# Minibinder design against a YwpF-like protein

The target is a YwpF-like protein from Bacillaceae.

Target sequence: MKTFRLVSIQLLLMQQDKINTRIVPLKEGLIINREETDKSWLIEAVVPTDDKEFFQEKQDRKETVVLEVIITDRNNEPAMMTGTVRDTIMLEDSISVMIDAKMAASKDDVSNLILEGVIEDGYTGDALLKEFSDRKEDHVRWSKKLAERIYNELPV

Starting binder: GESEEESSRRRSVRKKLAEVLEELKEIVLERVDDPEEAEQIREIFREVIERIRNDPDVRPVIREFLLNQPVSEYMSEDARIFLIQLMAELQ

The predicted pose of the binder on its target:
Amino acid sequence: MKTFRLVSIQLLLMQQDKINTRIVPLKEGLIINREETDKSWLIEAVVPTDDKEFFQEKQDRKETVVLEVIITDRNNEPAMMTGTVRDTIMLEDSISVMIDAKMAASKDDVSNLILEGVIEDGYTGDALLKEFSDRKEDHVRWSKKLAERIYNELPV
Amino acid sequence: GESEEESSRRRSVRKKLAEVLEELKEIVLERVDDPEEAEQIREIFREVIERIRNDPDVRPVIREFLLNQPVSEYMSEDARIFLIQLMAELQ
């Protein structure tokens, strides 16, 4: 089990059949990798009091949310996770939010998602390979499609 | 503004936190075979416990301790979560 600095956290939220990004101003953050499974994480995020009702509502409704986090160094690539709010604790001028999280997809899952989209759009042969490579580099595009898939596959 | 009741409760939580760290020190040291590493770990705990008792804000102290990979890698998940929860109670 290892503890890392959480540098950034954003939520990808399904609102009216579209993915909207909620940027969460992060005052402090920790993320713990559980050694029993590479896919399980615990997040502690200190955020402004303004976000209290949002996180409390997610906690009360036990909602699963898609997260995009940057760990250790702001120049690292974002990691996609799913999470549920475990606890929301009032601090003096902020709140501490604990989130149970797991990795949203393997590298193979992301590659399959991208390939499916390229095939559905009618690309073949060398054009397919070029388009696949281009989409793989476009993190924003495939992360939104991954989030859409995750929310559509969640239980009601 | 800080009342006497708030100050007393803060001192009580700090005392409990120091006691937990003393217990964690013994557990961690049982897992360490190398005498030089054991001495380094004892020093880390000594410094953290001293800062917990004396610093005006213990949250940075606990965060730095949790981020100290050699020490924190020997701790259980439950111990880490407990420290995070205690850190939140100090506010």

All structures and binding effects here come from computation rather than measurement.

## 1. Positions 69 and 77

When the binder changes glutamine 69 to asparagine and glutamate 77 to methionine, predicted binding gets better. The starting design has no reliable placement, whereas Met77, in helix 5, now nestles against target Met1, Ile32, Arg34 and Leu42. Asn69, in a loop, makes no lasting contact. Methionine plausibly suits this largely hydrophobic patch, though neither substitution is tested alone. This variant becomes the parent.

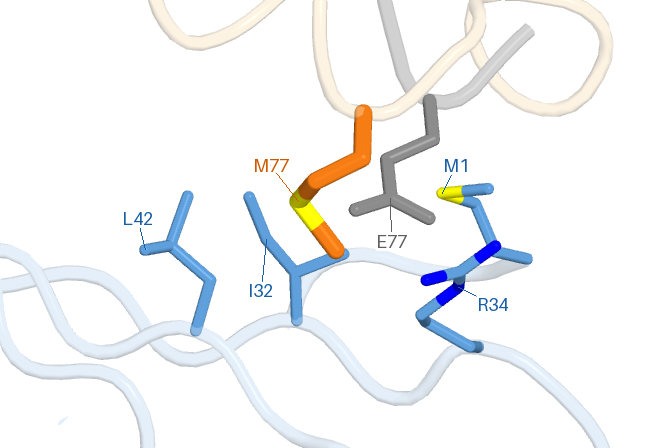
Glutamate 77 (gray) to methionine (orange), with target Met1, Ile32, Arg34 and Leu42 in blue. Only one of the repeated predictions is pictured each time, with dashes for its possible hydrogen bonds; the text goes by what most predictions agree on, which may be fewer bonds.

## 2. Position 85

The glutamine 85 to arginine variant is predicted to bind better. This helix 5 residue still rests against target Met98, and its hydrogen bond to target Asp87 becomes a salt bridge. That pairing apparently outweighs the like charge of nearby target Arg86. Arg85 is carried forward.

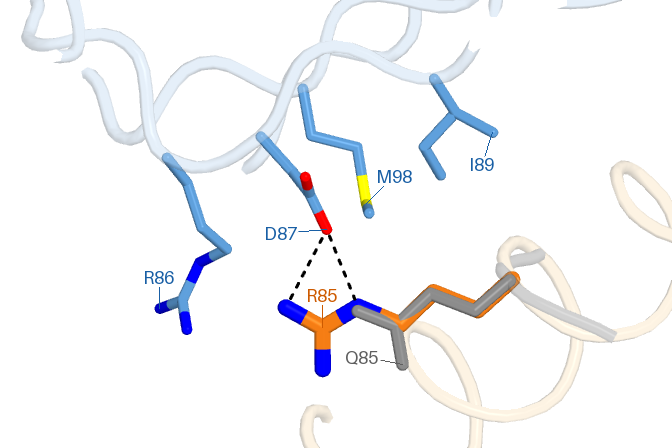
Glutamine 85 to arginine, with target Arg86, Asp87, Ile89 and Met98.

## 3. Positions 59, 80 and 81

After arginine 59 to histidine, arginine 80 to glutamine and isoleucine 81 to glycine, modelled binding falls sharply. No dependable placement remains. In the parent, Arg59 pairs with target Glu28 and Glu44, Arg80 hydrogen-bonds to target Met1 and Thr3, and Ile81 lies against target Leu42, Arg86 and Met98. Any of these losses could matter, and glycine may also loosen helix 5. The parent stays.

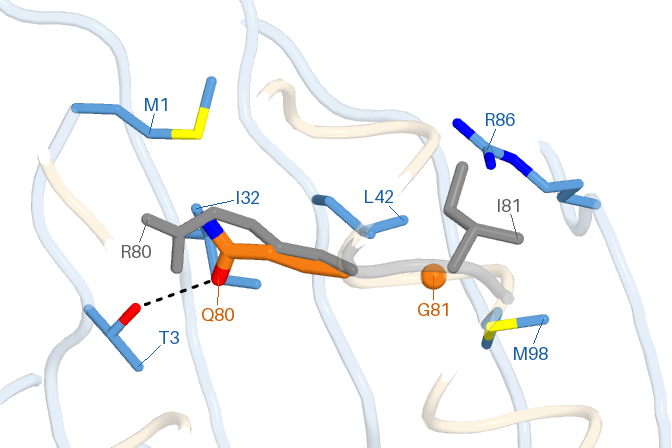
Arginine 80 to glutamine and isoleucine 81 to glycine, with target Met1, Thr3, Ile32, Leu42, Arg86 and Met98.

## 4. Position 72

With serine 72 to methionine, predicted binding gets much worse. Ser72, in helix 4, has no persistent contact, and methionine only grazes target Met1. Binder Glu73 loses its backbone hydrogen bond to that residue, while Leu66 and Ile81 lose contact with target Thr3 and Arg86 respectively. This suggests a shifted fit, and serine is retained.

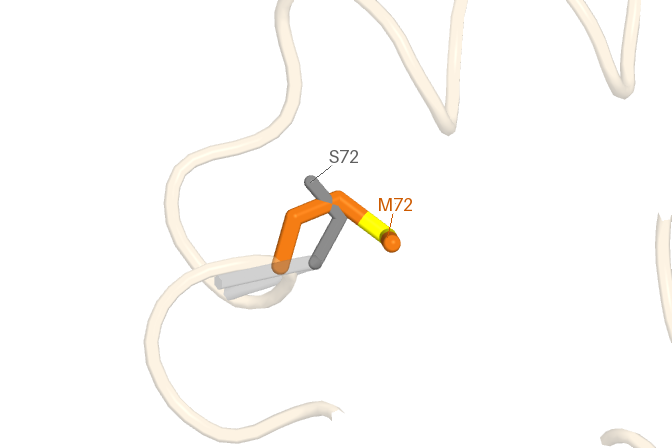
Serine 72 to methionine, with no target residue near enough to draw.

## 5. Position 63

The arginine 63 to lysine variant is expected to bind worse. Lysine, in helix 3, still touches target Leu30 and forms a salt bridge with target Glu28, but lacks arginine's hydrogen bond to the backbone of target Gly29. Binder Arg59 also loses its close fit against Glu28, so the two positive residues may be competing. The parent is kept.

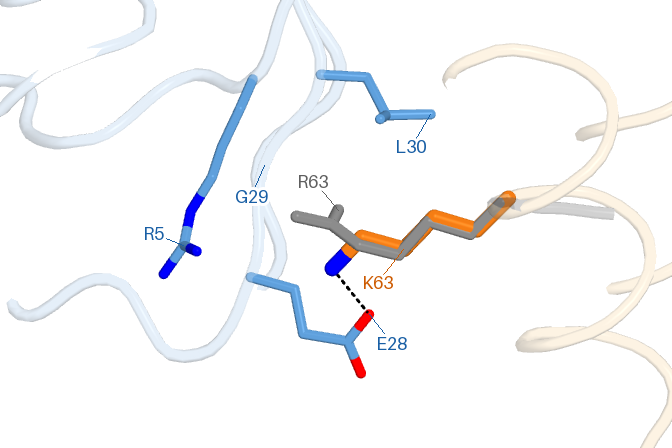
Arginine 63 to lysine, with target Arg5, Glu28, Gly29 and Leu30.

## 6. Position 85

Per the model, arginine 85 to lysine moves binding neither up nor down. Lysine preserves both the salt bridge to target Asp87 and the contact with target Met98, so either long, positive side chain seems to serve. Arg85 remains.

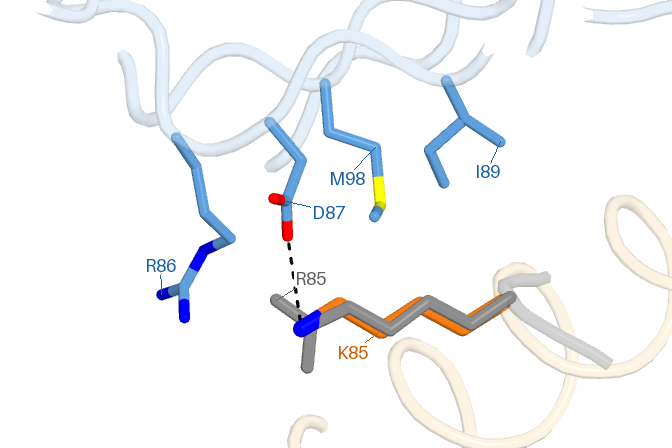
Arginine 85 to lysine, with target Arg86, Asp87, Ile89 and Met98.

## 7. Positions 66, 77 and 85

When it comes to leucine 66 to lysine, methionine 77 to leucine and arginine 85 to leucine, predicted binding gets far worse. The model cannot place this variant reliably. Leu85 cannot form a salt bridge with target Asp87, Lys66 puts a charge where leucine meets target Thr3, and branched Leu77 may fit differently from methionine. Their effects cannot be separated, and none is kept.

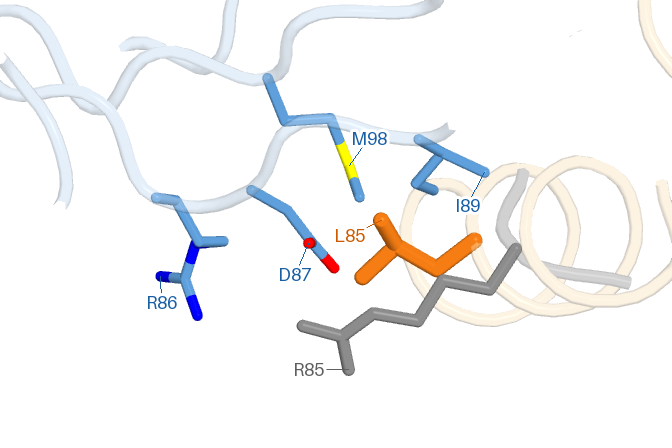
Arginine 85 to leucine, overlaid on the parent's pose, with target Arg86, Asp87, Ile89 and Met98.

## 8. Positions 3, 75 and 80

The variant combining serine 3 to threonine, methionine 75 to leucine and arginine 80 to valine is predicted to bind better. Binder position 3 has no regular contact in either form, and loop position 75 only brushes target Met1. Val80 keeps contact with Met1, giving up arginine's hydrogen bonds and its contact with target Ile32. A compact hydrophobic group may suit this spot, but the credit cannot be divided. All three pass into the new parent.

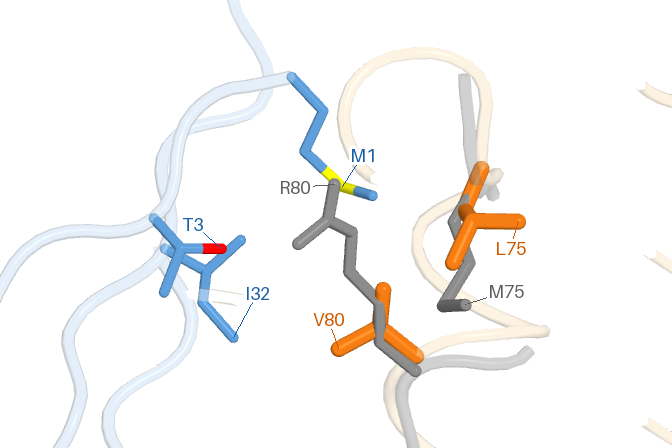
Arginine 80 to valine and methionine 75 to leucine, with target Met1, Thr3 and Ile32.

## 9. Positions 66 and 88

After leucine 66 to alanine and alanine 88 to asparagine, computed binding drops steeply. Ala66 makes a backbone hydrogen bond to target Thr3 but lacks leucine's side-chain contact. Asn88 leaves target Ile89 to touch target Leu91 and hydrogen-bond to target Ser96. Lost nonpolar contact at either site could be responsible. The parent stands.

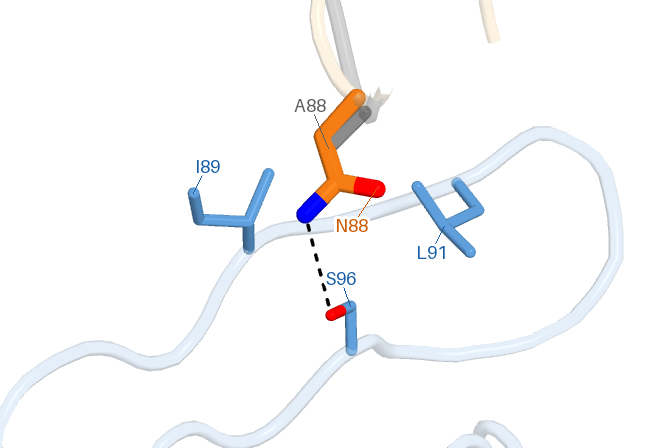
Alanine 88 to asparagine, with target Ile89, Leu91 and Ser96.

## 10. Position 63

With arginine 63 to threonine, predicted binding improves. Threonine keeps the contact with target Leu30, gives up those with target Glu28 and Gly29, and removes a positive charge near target Arg5. Since lysine also fares poorly, a small neutral residue may fit better than either long, positive one. Thr63 joins the parent.

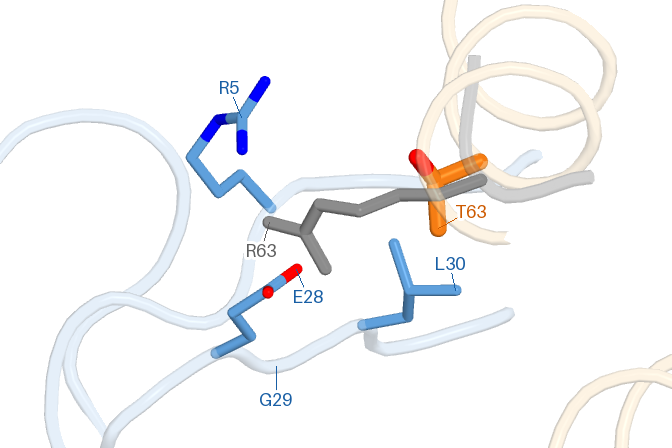
Arginine 63 to threonine, with target Arg5, Glu28, Gly29 and Leu30.

## 11. Positions 77 and 87

The methionine 77 to aspartate and methionine 87 to lysine variant is expected to bind far worse. Asp77 gains a salt bridge with target Arg34, but loses target Ile32 and Leu42 and approaches negative target Glu36. Unlike the methionine it replaces, Lys87 engages target Glu28 and Glu44, while binder Arg59 loses its bridge to Glu44. The new charge pairs apparently fail to cover the losses, and both substitutions are dropped.

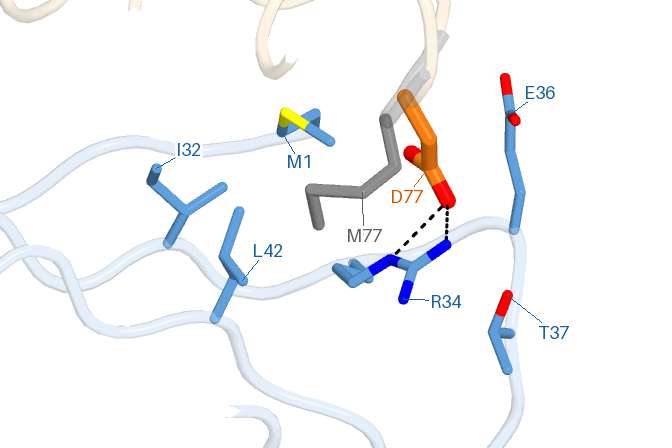
Methionine 77 to aspartate, with target Met1, Ile32, Arg34, Glu36 and Leu42.

## 12. Position 73

Per the model, glutamate 73 to methionine leaves binding about level. Both residues lie against target Met1 and hydrogen-bond to it backbone to backbone, which may explain why the side chain matters little. Glu73 stays.

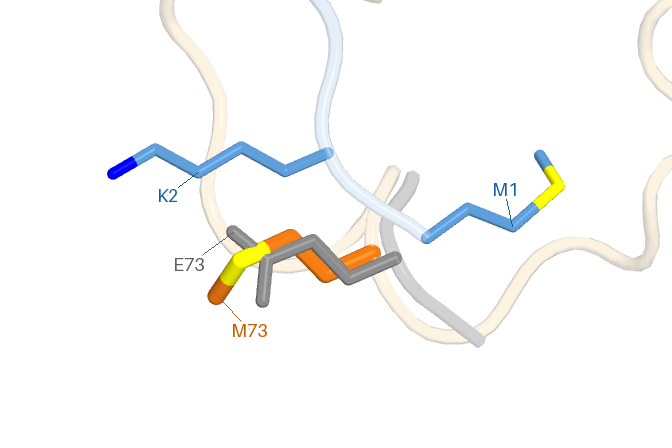
Glutamate 73 to methionine, with target Met1 and Lys2.

## 13. Position 72

With serine 72 to methionine on the present parent, predicted binding stays about where it was. Met72 now settles against target Met1, perhaps offsetting the contact and hydrogen bond that binder Glu73 loses there. The contrast with variant 4 suggests that the surrounding sequence matters. Ser72 is kept.

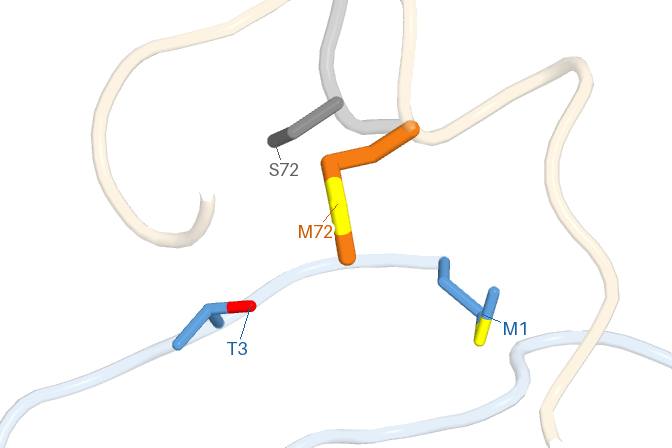
Serine 72 to methionine, with target Met1 and Thr3.

## 14. Position 80

The valine 80 to glutamine variant is predicted to bind much worse. Glutamine touches target Ile32 instead of Met1, and binder Leu66 loses its backbone hydrogen bond to target Thr3. Both valine and the earlier arginine reach Met1, so that contact may be what matters. Val80 remains.

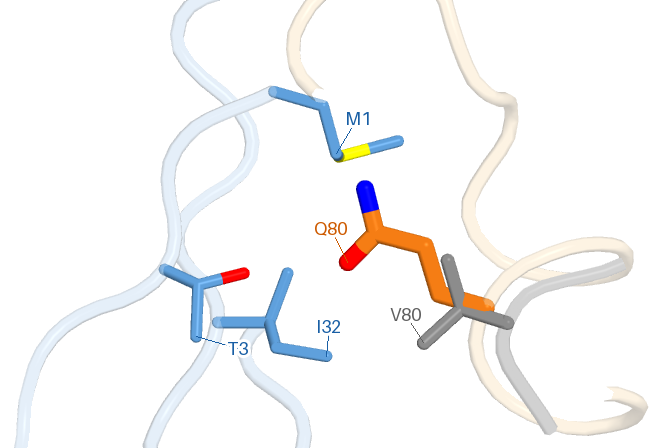
Valine 80 to glutamine, with target Met1, Thr3 and Ile32.

## 15. Positions 63, 87 and 91

After threonine 63 to arginine, methionine 87 to lysine and glutamine 91 to asparagine, modelled binding moves downward. Arg63 pairs with target Glu28 but again approaches target Arg5. Lys87 bridges to target Glu28 and Glu44, while binder Arg59 loses both bridges, suggesting competition. Terminal Asn91 touches target Leu91 and Glu92 without glutamine's backbone hydrogen bond. No single cause is isolated, and the parent is unchanged.

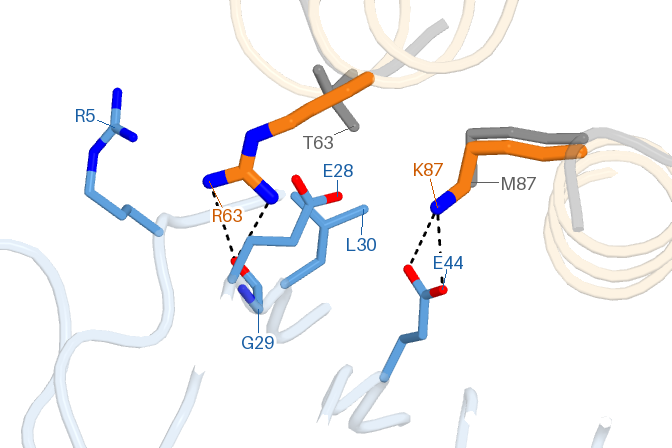
Threonine 63 to arginine and methionine 87 to lysine, with target Arg5, Glu28, Gly29, Leu30 and Glu44.

## 16. Position 77

When it comes to methionine 77 to tryptophan, predicted binding holds roughly steady. The ring keeps methionine's partners and adds target Trp41. However, binder Thr63 and Leu67 lose target Leu30, and Glu73 loses its hydrogen bond to target Met1, perhaps cancelling the gain. Met77 stays.

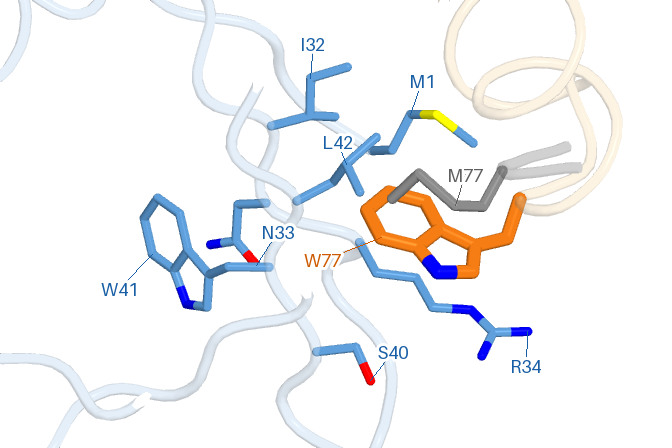
Methionine 77 to tryptophan, with target Met1, Ile32, Arg34, Trp41 and Leu42.

## 17. Positions 16 and 77

The lysine 16 to alanine and methionine 77 to aspartate variant is expected to bind far worse. Position 16, in helix 1, has no stable target contact either way. Asp77 again trades target Ile32 and Leu42 for a salt bridge with target Arg34, close to target Glu36. It is the likelier cause, though an effect of Ala16 on the fold is possible. Neither is adopted.

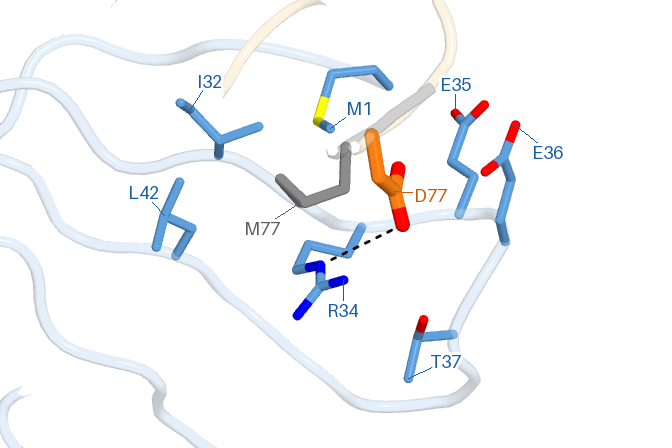
Methionine 77 to aspartate, with target Met1, Ile32, Arg34, Glu36 and Leu42.

## 18. Position 77

Per the model, methionine 77 to aspartate alone lowers binding greatly. Aspartate pairs with target Arg34 but sits near target Glu36 and misses target Met1, Ile32 and Leu42. Binder Leu66 and Glu73 also lose their backbone hydrogen bonds to the target. This substitution is thus enough for a large loss, probably because a short, charged side chain cannot cover the hydrophobic patch. The parent is retained.

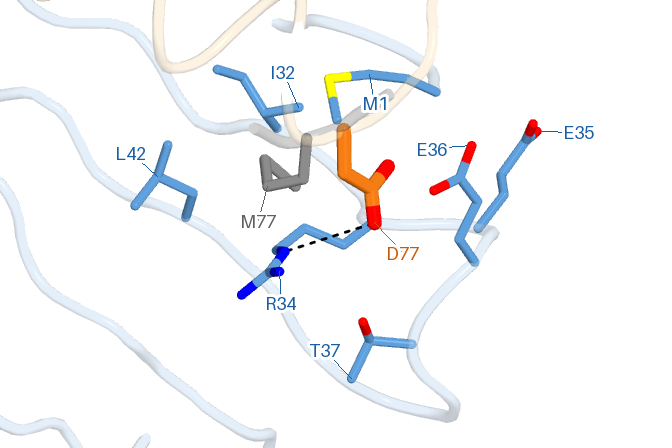
Methionine 77 to aspartate, with target Met1, Ile32, Arg34, Glu36 and Leu42.

## What the predictions favor

The best design is variant 10, which has a confidently modelled interface and is predicted to bind far better than the start.

Final binder: GETEEESSRRRSVRKKLAEVLEELKEIVLERVDDPEEAEQIREIFREVIERIRNDPDVRPVITEFLLNNPVSEYLSMDAVIFLIRLMAELQ

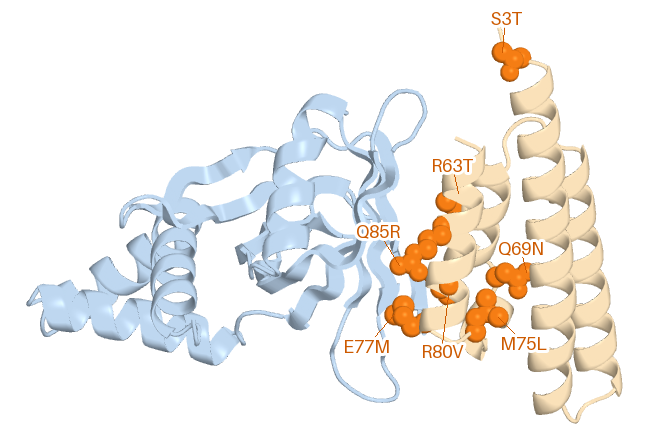
The final complex, with the target pale blue, the binder pale orange and side chains that differ from the start as orange spheres.

Along binder helix 5, the predictions favor methionine or tryptophan at 77, covering target Met1, Ile32, Arg34 and Leu42. They also favor valine at 80 against target Met1, and arginine or lysine at 85 beside target Asp87. Ile81, Ile84 and Ala88 extend this nonpolar face across target Leu42, Met98 and Ile89, though none is tested alone.

In helix 3, small, neutral Thr63 is preferred against target Leu30. The modelled interface also has Arg59 pairing with target Glu28 and Glu44, and Leu66 and Leu67 covering target Thr3. Binder Glu73 and Gln91 add backbone hydrogen bonds to target Met1 and Glu92 respectively.

The predictions argue against aspartate at 77, glutamine at 80 and long, positive residues at 63. Lysine at 87 is doubtful, since both variants carrying it cost Arg59 a salt bridge or more. New charge pairs appear to be poor trades when they displace existing ones or sacrifice hydrophobic contact.